Design review of a minibinder against a PC4 domain protein

The target is a transcriptional coactivator p15 (PC4) C-terminal domain-containing protein from an Armatimonadota bacterium. The sequence used may be one domain of it: MADVSGVEEQVEETAQAQPAAEGQGEAKPHPGALREAEVVAEMEIGRTSKLVFQVGKRRTGDMAFDIREYVDRPARGNSPGYTGPTRSGFRLHEENYEEFLEAVKSIGRALGYHVD

The site spans strands and loops, combining many arginines with prolines, glycines and a tyrosine. All structures and outcomes described here are computed predictions, and none comes from an experiment.

The first baseline is a helical minibinder of 76 residues: QLSKEEMKAEVIRRGNGTEDQFFLLERALGDDDGPMTAAEFAEWAKKNSPDMYRIFLAAQRVARENGLTLEQFLRQ

This is the structural model for those sequences.
Amino acid sequence: MADVSGVEEQVEETAQAQPAAEGQGEAKPHPGALREAEVVAEMEIGRTSKLVFQVGKRRTGDMAFDIREYVDRPARGNSPGYTGPTRSGFRLHEENYEEFLEAVKSIGRALGYHVD
Amino acid sequence: QLSKEEMKAEVIRRGNGTEDQFFLLERALGDDDGPMTAAEFAEWAKKNSPDMYRIFLAAQRVARENGLTLEQFLRQ
Repeated sequence: MADVSGVEEQVEETAQAQPAAEGQGEAKPHPGALREAEVVAEMEIGRTSKLVFQVGKRRTGDMAFDIREYVDRPARGNSPGYTGPTRSGFRLHEENYEEFLEAVKSIGRALGYHVD
Repeated sequence: QLSKEEMKAEVIRRGNGTEDQFFLLERALGDDDGPMTAAEFAEWAKKNSPDMYRIFLAAQRVARENGLTLEQFLRQ
């Protein structure tokens, strides 16, 4: 675990975090978004793709979170462009959060990170 | 009568749509208590996306022709 970069906080170019959600967001940005969704994190995973972490409500009112690939693909040849979510992702009910967190920690340990 | 994949293909064909647009419909109305009802989706689409509204109507029609509600079709 040599930390080759040591600059986990300040890589302007790779941080490309969207300016924070405005807090008073407009109407739903797309039809599949959770109700009252709040984007709580984004991470770049490719030149035209990112993971978007959202918290919001299902139609029933229960809280859920969504971790999902969003892409911004330009039109190419006969293929129209696309900006929006993809099938790569999942949505879990709030009550699954703690178990999910422990599973993610296990990934970290398997990769050799120190995870409390 | 038709499989889900055959119905999906028919929706895309009739609606002159894409698989991504069909995916958005599935995500909005899907089998795990999607964030919208069919009525909410229709209202959103009428105002915001003629293309998505066309896909929605095509899906509704294909489902009906196969003896299903839209939700039953999308939850297969």

The first design makes the replacement M36I in a binder loop, where methionine rests on target P31 and its backbone hydrogen-bonds to target R59. The change is predicted to be tolerated, without gain. Isoleucine keeps both contacts despite a shifted pose, and M36 stays.

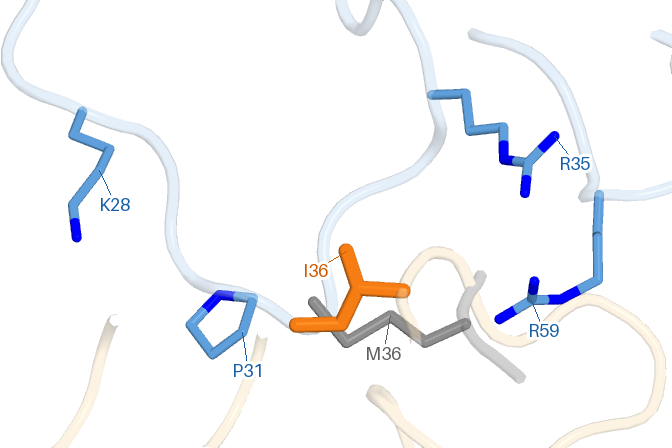
M36I, with the old side chain in gray, the new one in orange, and target K28, P31, R35 and R59 in blue. Only one of the repeated predictions is pictured each time, with dashes for its possible hydrogen bonds; some don't hold up in repeat predictions, and the text doesn't count them.

F23E replaces a ring in the binder's second helix that lies against target T86 and R87. The design comes out behind in the prediction and is dropped. It has no reliable pose, which suggests that a possible charge pair with the arginine cannot substitute for the ring's packing.

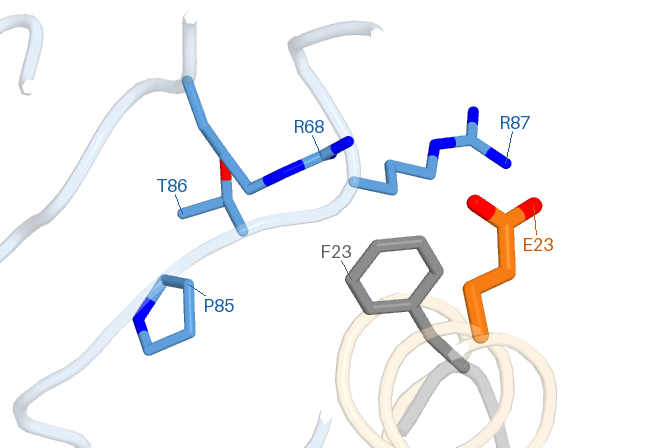
F23E beside target R68, P85, T86 and R87.

K8R changes a first-helix lysine close to the like-charged target R87. The prediction is essentially unchanged, so K8 remains. Arginine leaves the same charges side by side, and a new backbone hydrogen bond from binder D31 to target R59 brings no evident benefit.

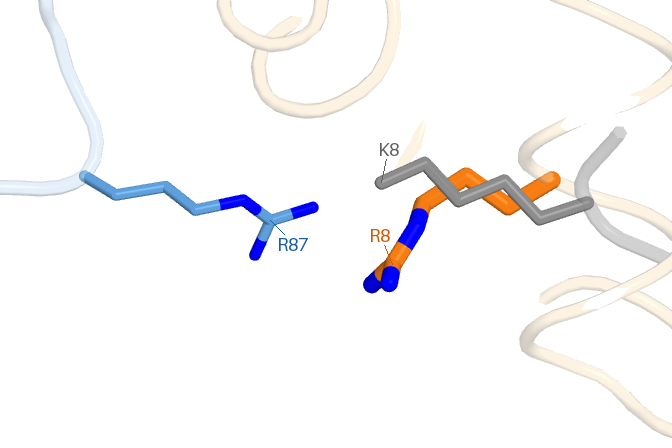
K8R with target R87.

T37S removes a methyl group from a loop residue touching target R59. The modelled interface holds level, and the baseline stands. Serine only grazes the arginine, so that packing seems to matter little.

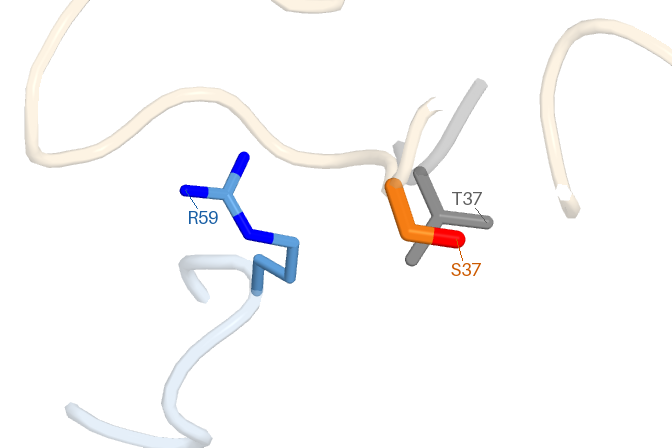
T37S with target R59.

L24R/E26L/R27D/W44K alters the second and third helices. Binder L24 touches target P85, binder W44 touches target P31, and binder E26 has no steady partner. Binder R27 contacts target G32 and R68 and forms a salt bridge with target D66. The combination is predicted to be damaging and is discarded. The binder cannot be placed with confidence, and this design alone does not show which replacement is responsible.

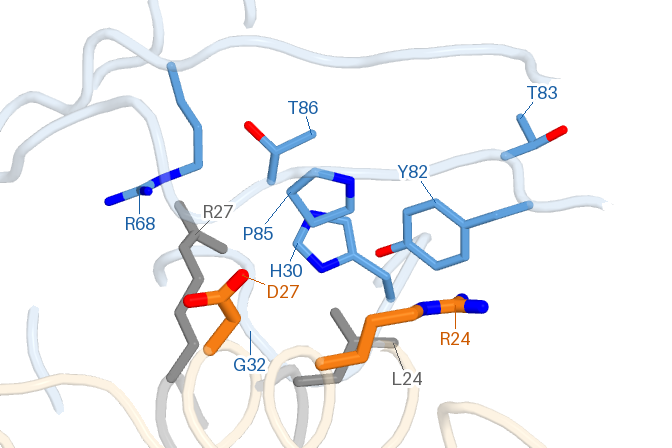
R27D and L24R laid onto the earlier pose, near target G32, R68, Y82 and P85.

D20E lengthens a second-helix acid lying against target Y82. It comes out even in the prediction and is not adopted. Glutamate keeps the tyrosine contact, so either length appears to fit. Elsewhere, binder R75 moves away from target R59.

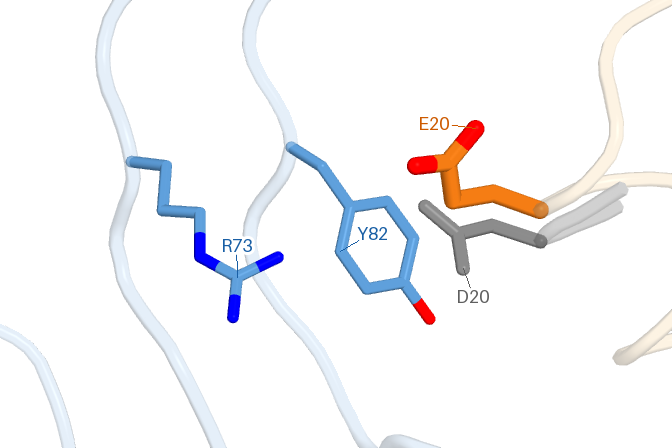
D20E beside target R73 and Y82.

W44K, now alone, replaces the third-helix tryptophan resting on target P31. It is predicted to destabilize the complex and is rejected. No dependable pose emerges. Aromatic faces stack well on proline rings, and a flexible, charged lysine probably cannot supply that surface. This loss could also account for the earlier combined result.

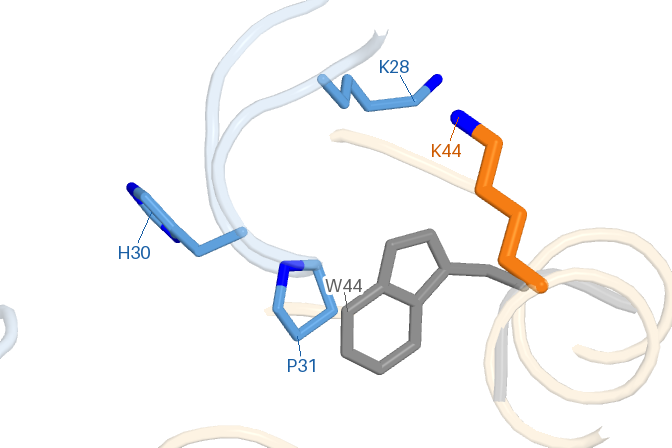
W44K laid onto the earlier pose, with target K28, H30 and P31.

W44A cuts the same partner of target P31 down to a methyl group. The design falls behind in the prediction, again without a reliable pose, and W44 stays. Since a neutral residue also suffers, the missing ring is a likelier explanation than lysine's charge alone.

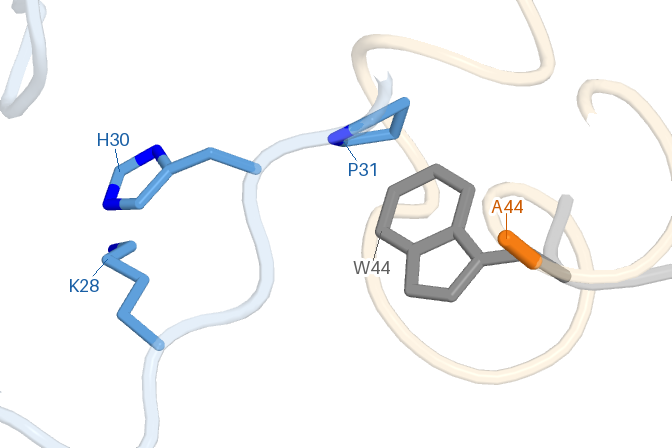
W44A with target K28, H30 and P31.

R27M replaces the second-helix arginine that pairs with target D66 and hydrogen-bonds to the backbone of target G32, while sitting near target R68 and R91. The modelled interface improves, and this becomes the baseline. Methionine fits against target G32, R68 and P85, and binder R75 no longer approaches target R59. Nonpolar packing and reduced repulsion probably outweigh the lost polar bonds.

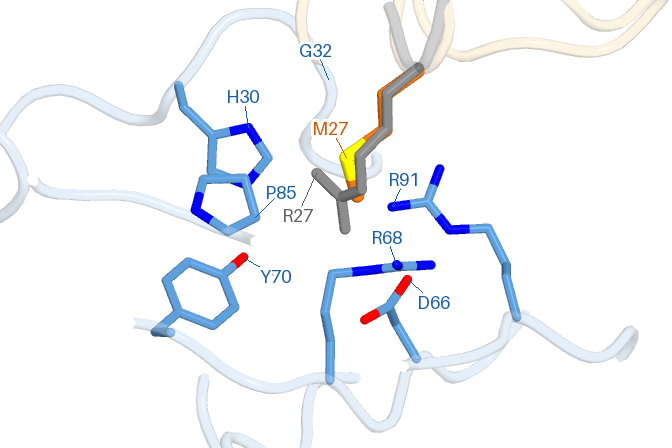
R27M among target G32, D66, R68, P85 and R91.

D33Y changes a loop aspartate that forms a salt bridge with target R58 in this baseline. The replacement is predicted to be tolerated but is not carried forward. Tyrosine lies against target R58 and T60 and makes a backbone-to-backbone hydrogen bond with target R59, perhaps offsetting the lost charge pair.

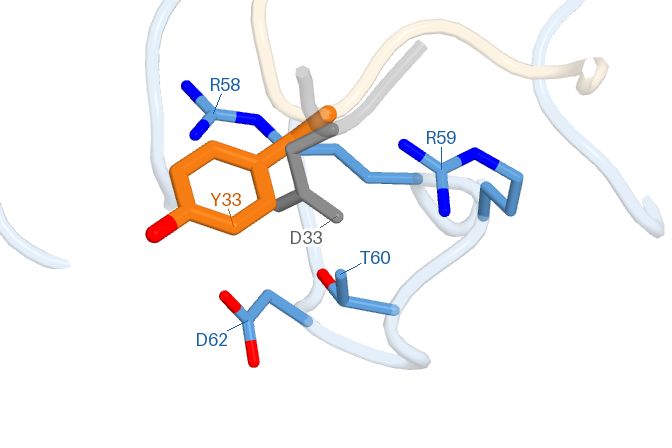
D33Y beside target R58, R59, T60 and D62.

E26W replaces a second-helix glutamate now paired with target R87. The modelled interface deteriorates, so E26 is retained. Tryptophan finds no lasting contact, binder E40 loses its salt bridge to target R35, and binder R75 again nears target R59. The likely cost is giving up favorable electrostatics for little new packing.

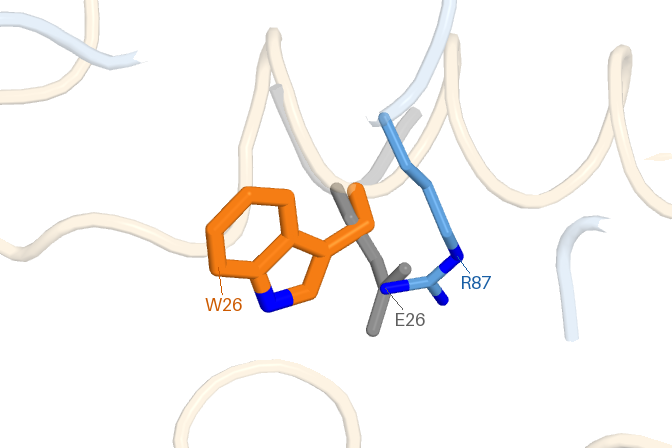
E26W with target R87.

T18I alters the loop just before the second helix, where threonine touches target P80. It comes out ahead in the prediction and joins the baseline. Isoleucine reaches both P80 and Y82 of the target, a patch that plausibly suits a nonpolar side chain. The pose also shifts, pairing binder E19 with target R87 and bringing binder F23 against target R68.

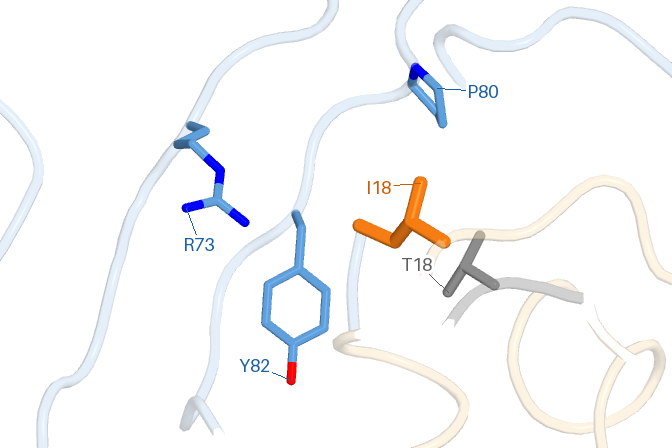
T18I beside target R73, P80 and Y82.

P35N replaces a loop proline that by now only brushes target R59. The replacement is predicted to stabilize the complex and is kept. Asparagine hydrogen-bonds to the backbone of target H30, G32 and A33 while nestling against that loop, so its amide probably anchors the two loops together. In the shifted pose, binder D33 pairs with target R91 and the backbone of binder G34 bonds to target R35, although binder F23 and M27 give up some packing.

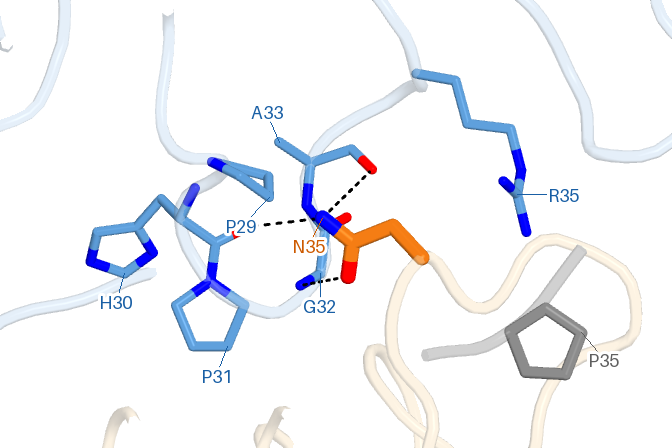
P35N, with the old binder laid onto the new pose, near target H30, P31, G32, A33 and R35.

F22I/D32E/G34A/M52Q changes two helical residues without steady target contacts, F22 and M52, and two loop residues. The backbones of binder D32 and G34 bond to target R59, the latter also to target R35. The set is predicted to be advantageous and enters the baseline whole. Binder E32 forms a salt bridge with target R58, while binder A34 keeps the backbone bonds, Q52 grazes target Y82 and I22 still has no partner. The backbone of binder D33 also gains a bond to target R35. The new charge pair may contribute, but no replacement can be credited separately.

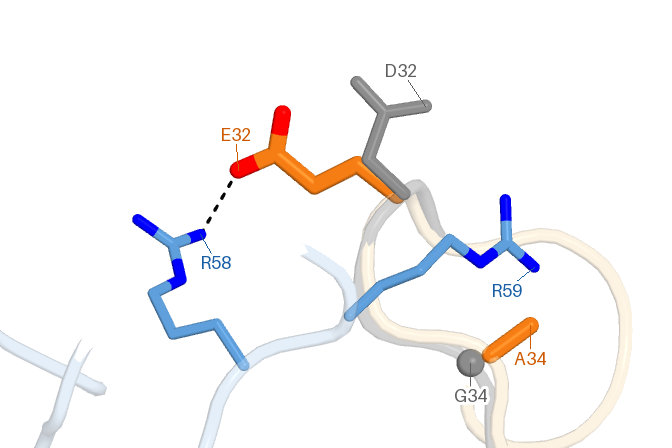
G34A and D32E with target R58 and R59.

In F23M/L24I/E32V/Q52N, the outgoing phenylalanine covers target P85, T86 and R87, and the leucine touches target P31 and P85. The glutamate pairs with target R58, and the glutamine scarcely reaches target Y82. The design comes out far behind in the prediction and is dropped. With no trustworthy pose, the cause is uncertain, though altered helix packing and the loss of an acid are both plausible.

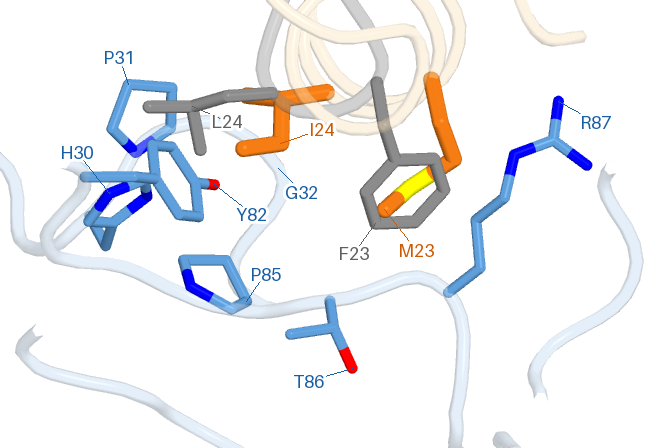
L24I and F23M near target P31, P85, T86 and R87.

A28H enlarges a second-helix alanine sitting against target P31. The modelled interface deteriorates sharply, and A28 stays. Histidine hydrogen-bonds to the backbone of target P31 and touches target G32, but binder L24 and M27 lose their respective contacts with those residues. Binder D33 also loses its bond to target R35. Despite some new contacts nearby, the larger ring seems to crowd out its neighbors.

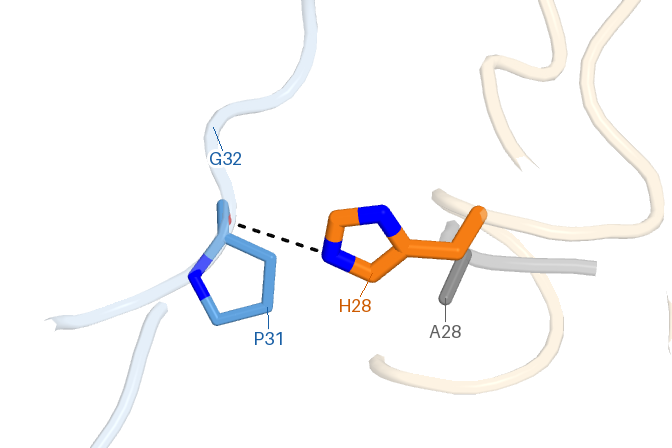
A28H with target P31 and G32.

D31G/N35D/W44E/I55F replaces the asparagine bonded to the target backbone and the tryptophan lying on target H30 and P31. Binder D31 only skims target R59 and R91, and binder I55 has no steady contact. The combination is predicted to be severely damaging and is discarded. Binder D35 and E44 hardly reach target R35 and P31, respectively, while binder G31 and F55 find no partner, and the loop's backbone bonds to target R35 disappear. Aspartate lacks the amide's hydrogen-bond donor, and losing the ring echoes the earlier W44 designs, but the effects cannot be separated.

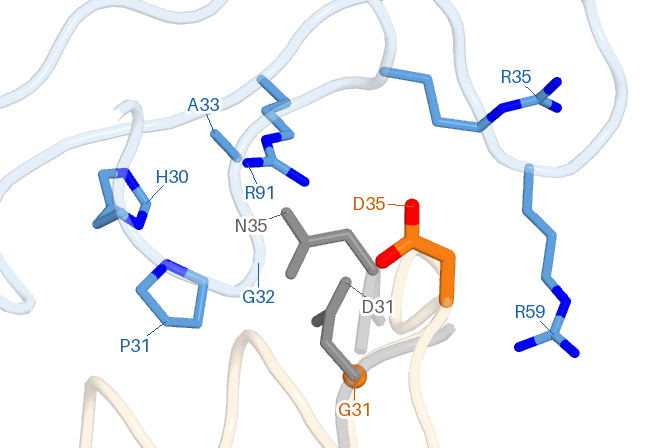
N35D and D31G near target H30, G32, A33, R35, R59 and R91.

M36Y puts a ring in place of the loop methionine touching target P31. The prediction is about level, so M36 remains. Tyrosine keeps that contact, reaches target K28 and hydrogen-bonds to the backbone of target P29. Losing the salt bridge between binder D33 and target R91 may cancel those gains.

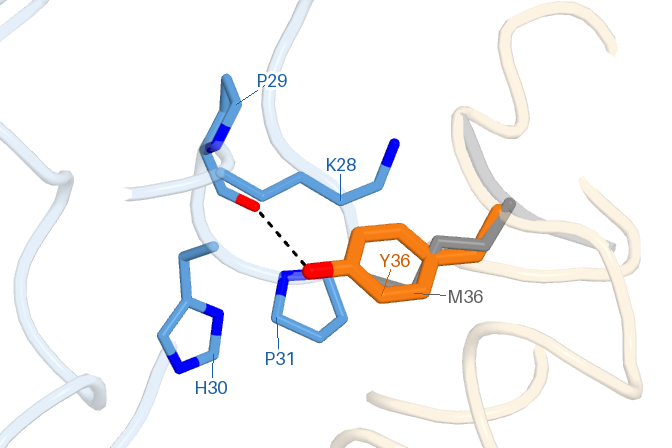
M36Y, with the old binder laid onto the new pose, beside target K28, P29, H30 and P31.

The best design carries T18I/F22I/R27M/D32E/G34A/P35N/M52Q. It comes out far ahead of the start in the prediction, with a confidently modelled interface. Its sequence is: QLSKEEMKAEVIRRGNGIEDQIFLLEMALGDEDANMTAAEFAEWAKKNSPDQYRIFLAAQRVARENGLTLEQFLRQ

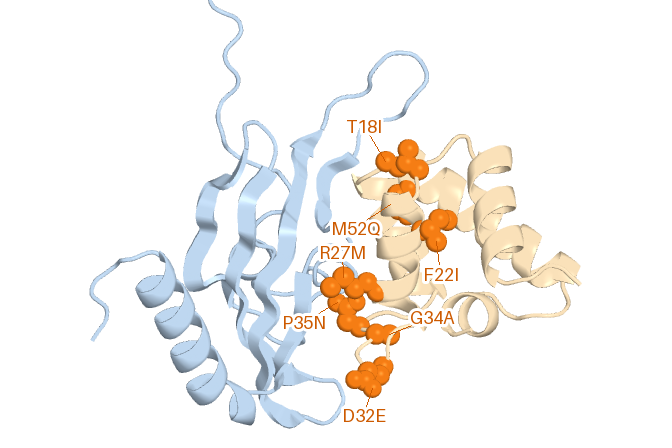
The final complex, with the target in pale blue, the binder in pale orange and side chains that differ from the start as orange spheres.

The predictions favor a binder that covers the target's prolines with nonpolar side chains. Binder L24, A28, M36, F41 and W44 surround target P31, with a small residue preferred at 28 and a large ring at 44, while 36 accepts isoleucine or tyrosine. Binder F23 and an uncharged M27 cover the region around target P85, and binder I18 spans target P80 and Y82. Asparagine at binder position 35 supplies hydrogen bonds to the target's loop backbone.

Around that core, the favored design meets arginines with acids: binder E19 and E26 face target R87, binder D20 faces target R73, and binder E32 and D33 face target R58, with the aspartate also reaching target R91. Acids do not suit every position, however, and the predictions argue against one at binder position 23 and, less certainly, at 27 or 35. They also argue against removing the ring of binder W44, enlarging A28 to histidine or trading the charge of E26 for bulk.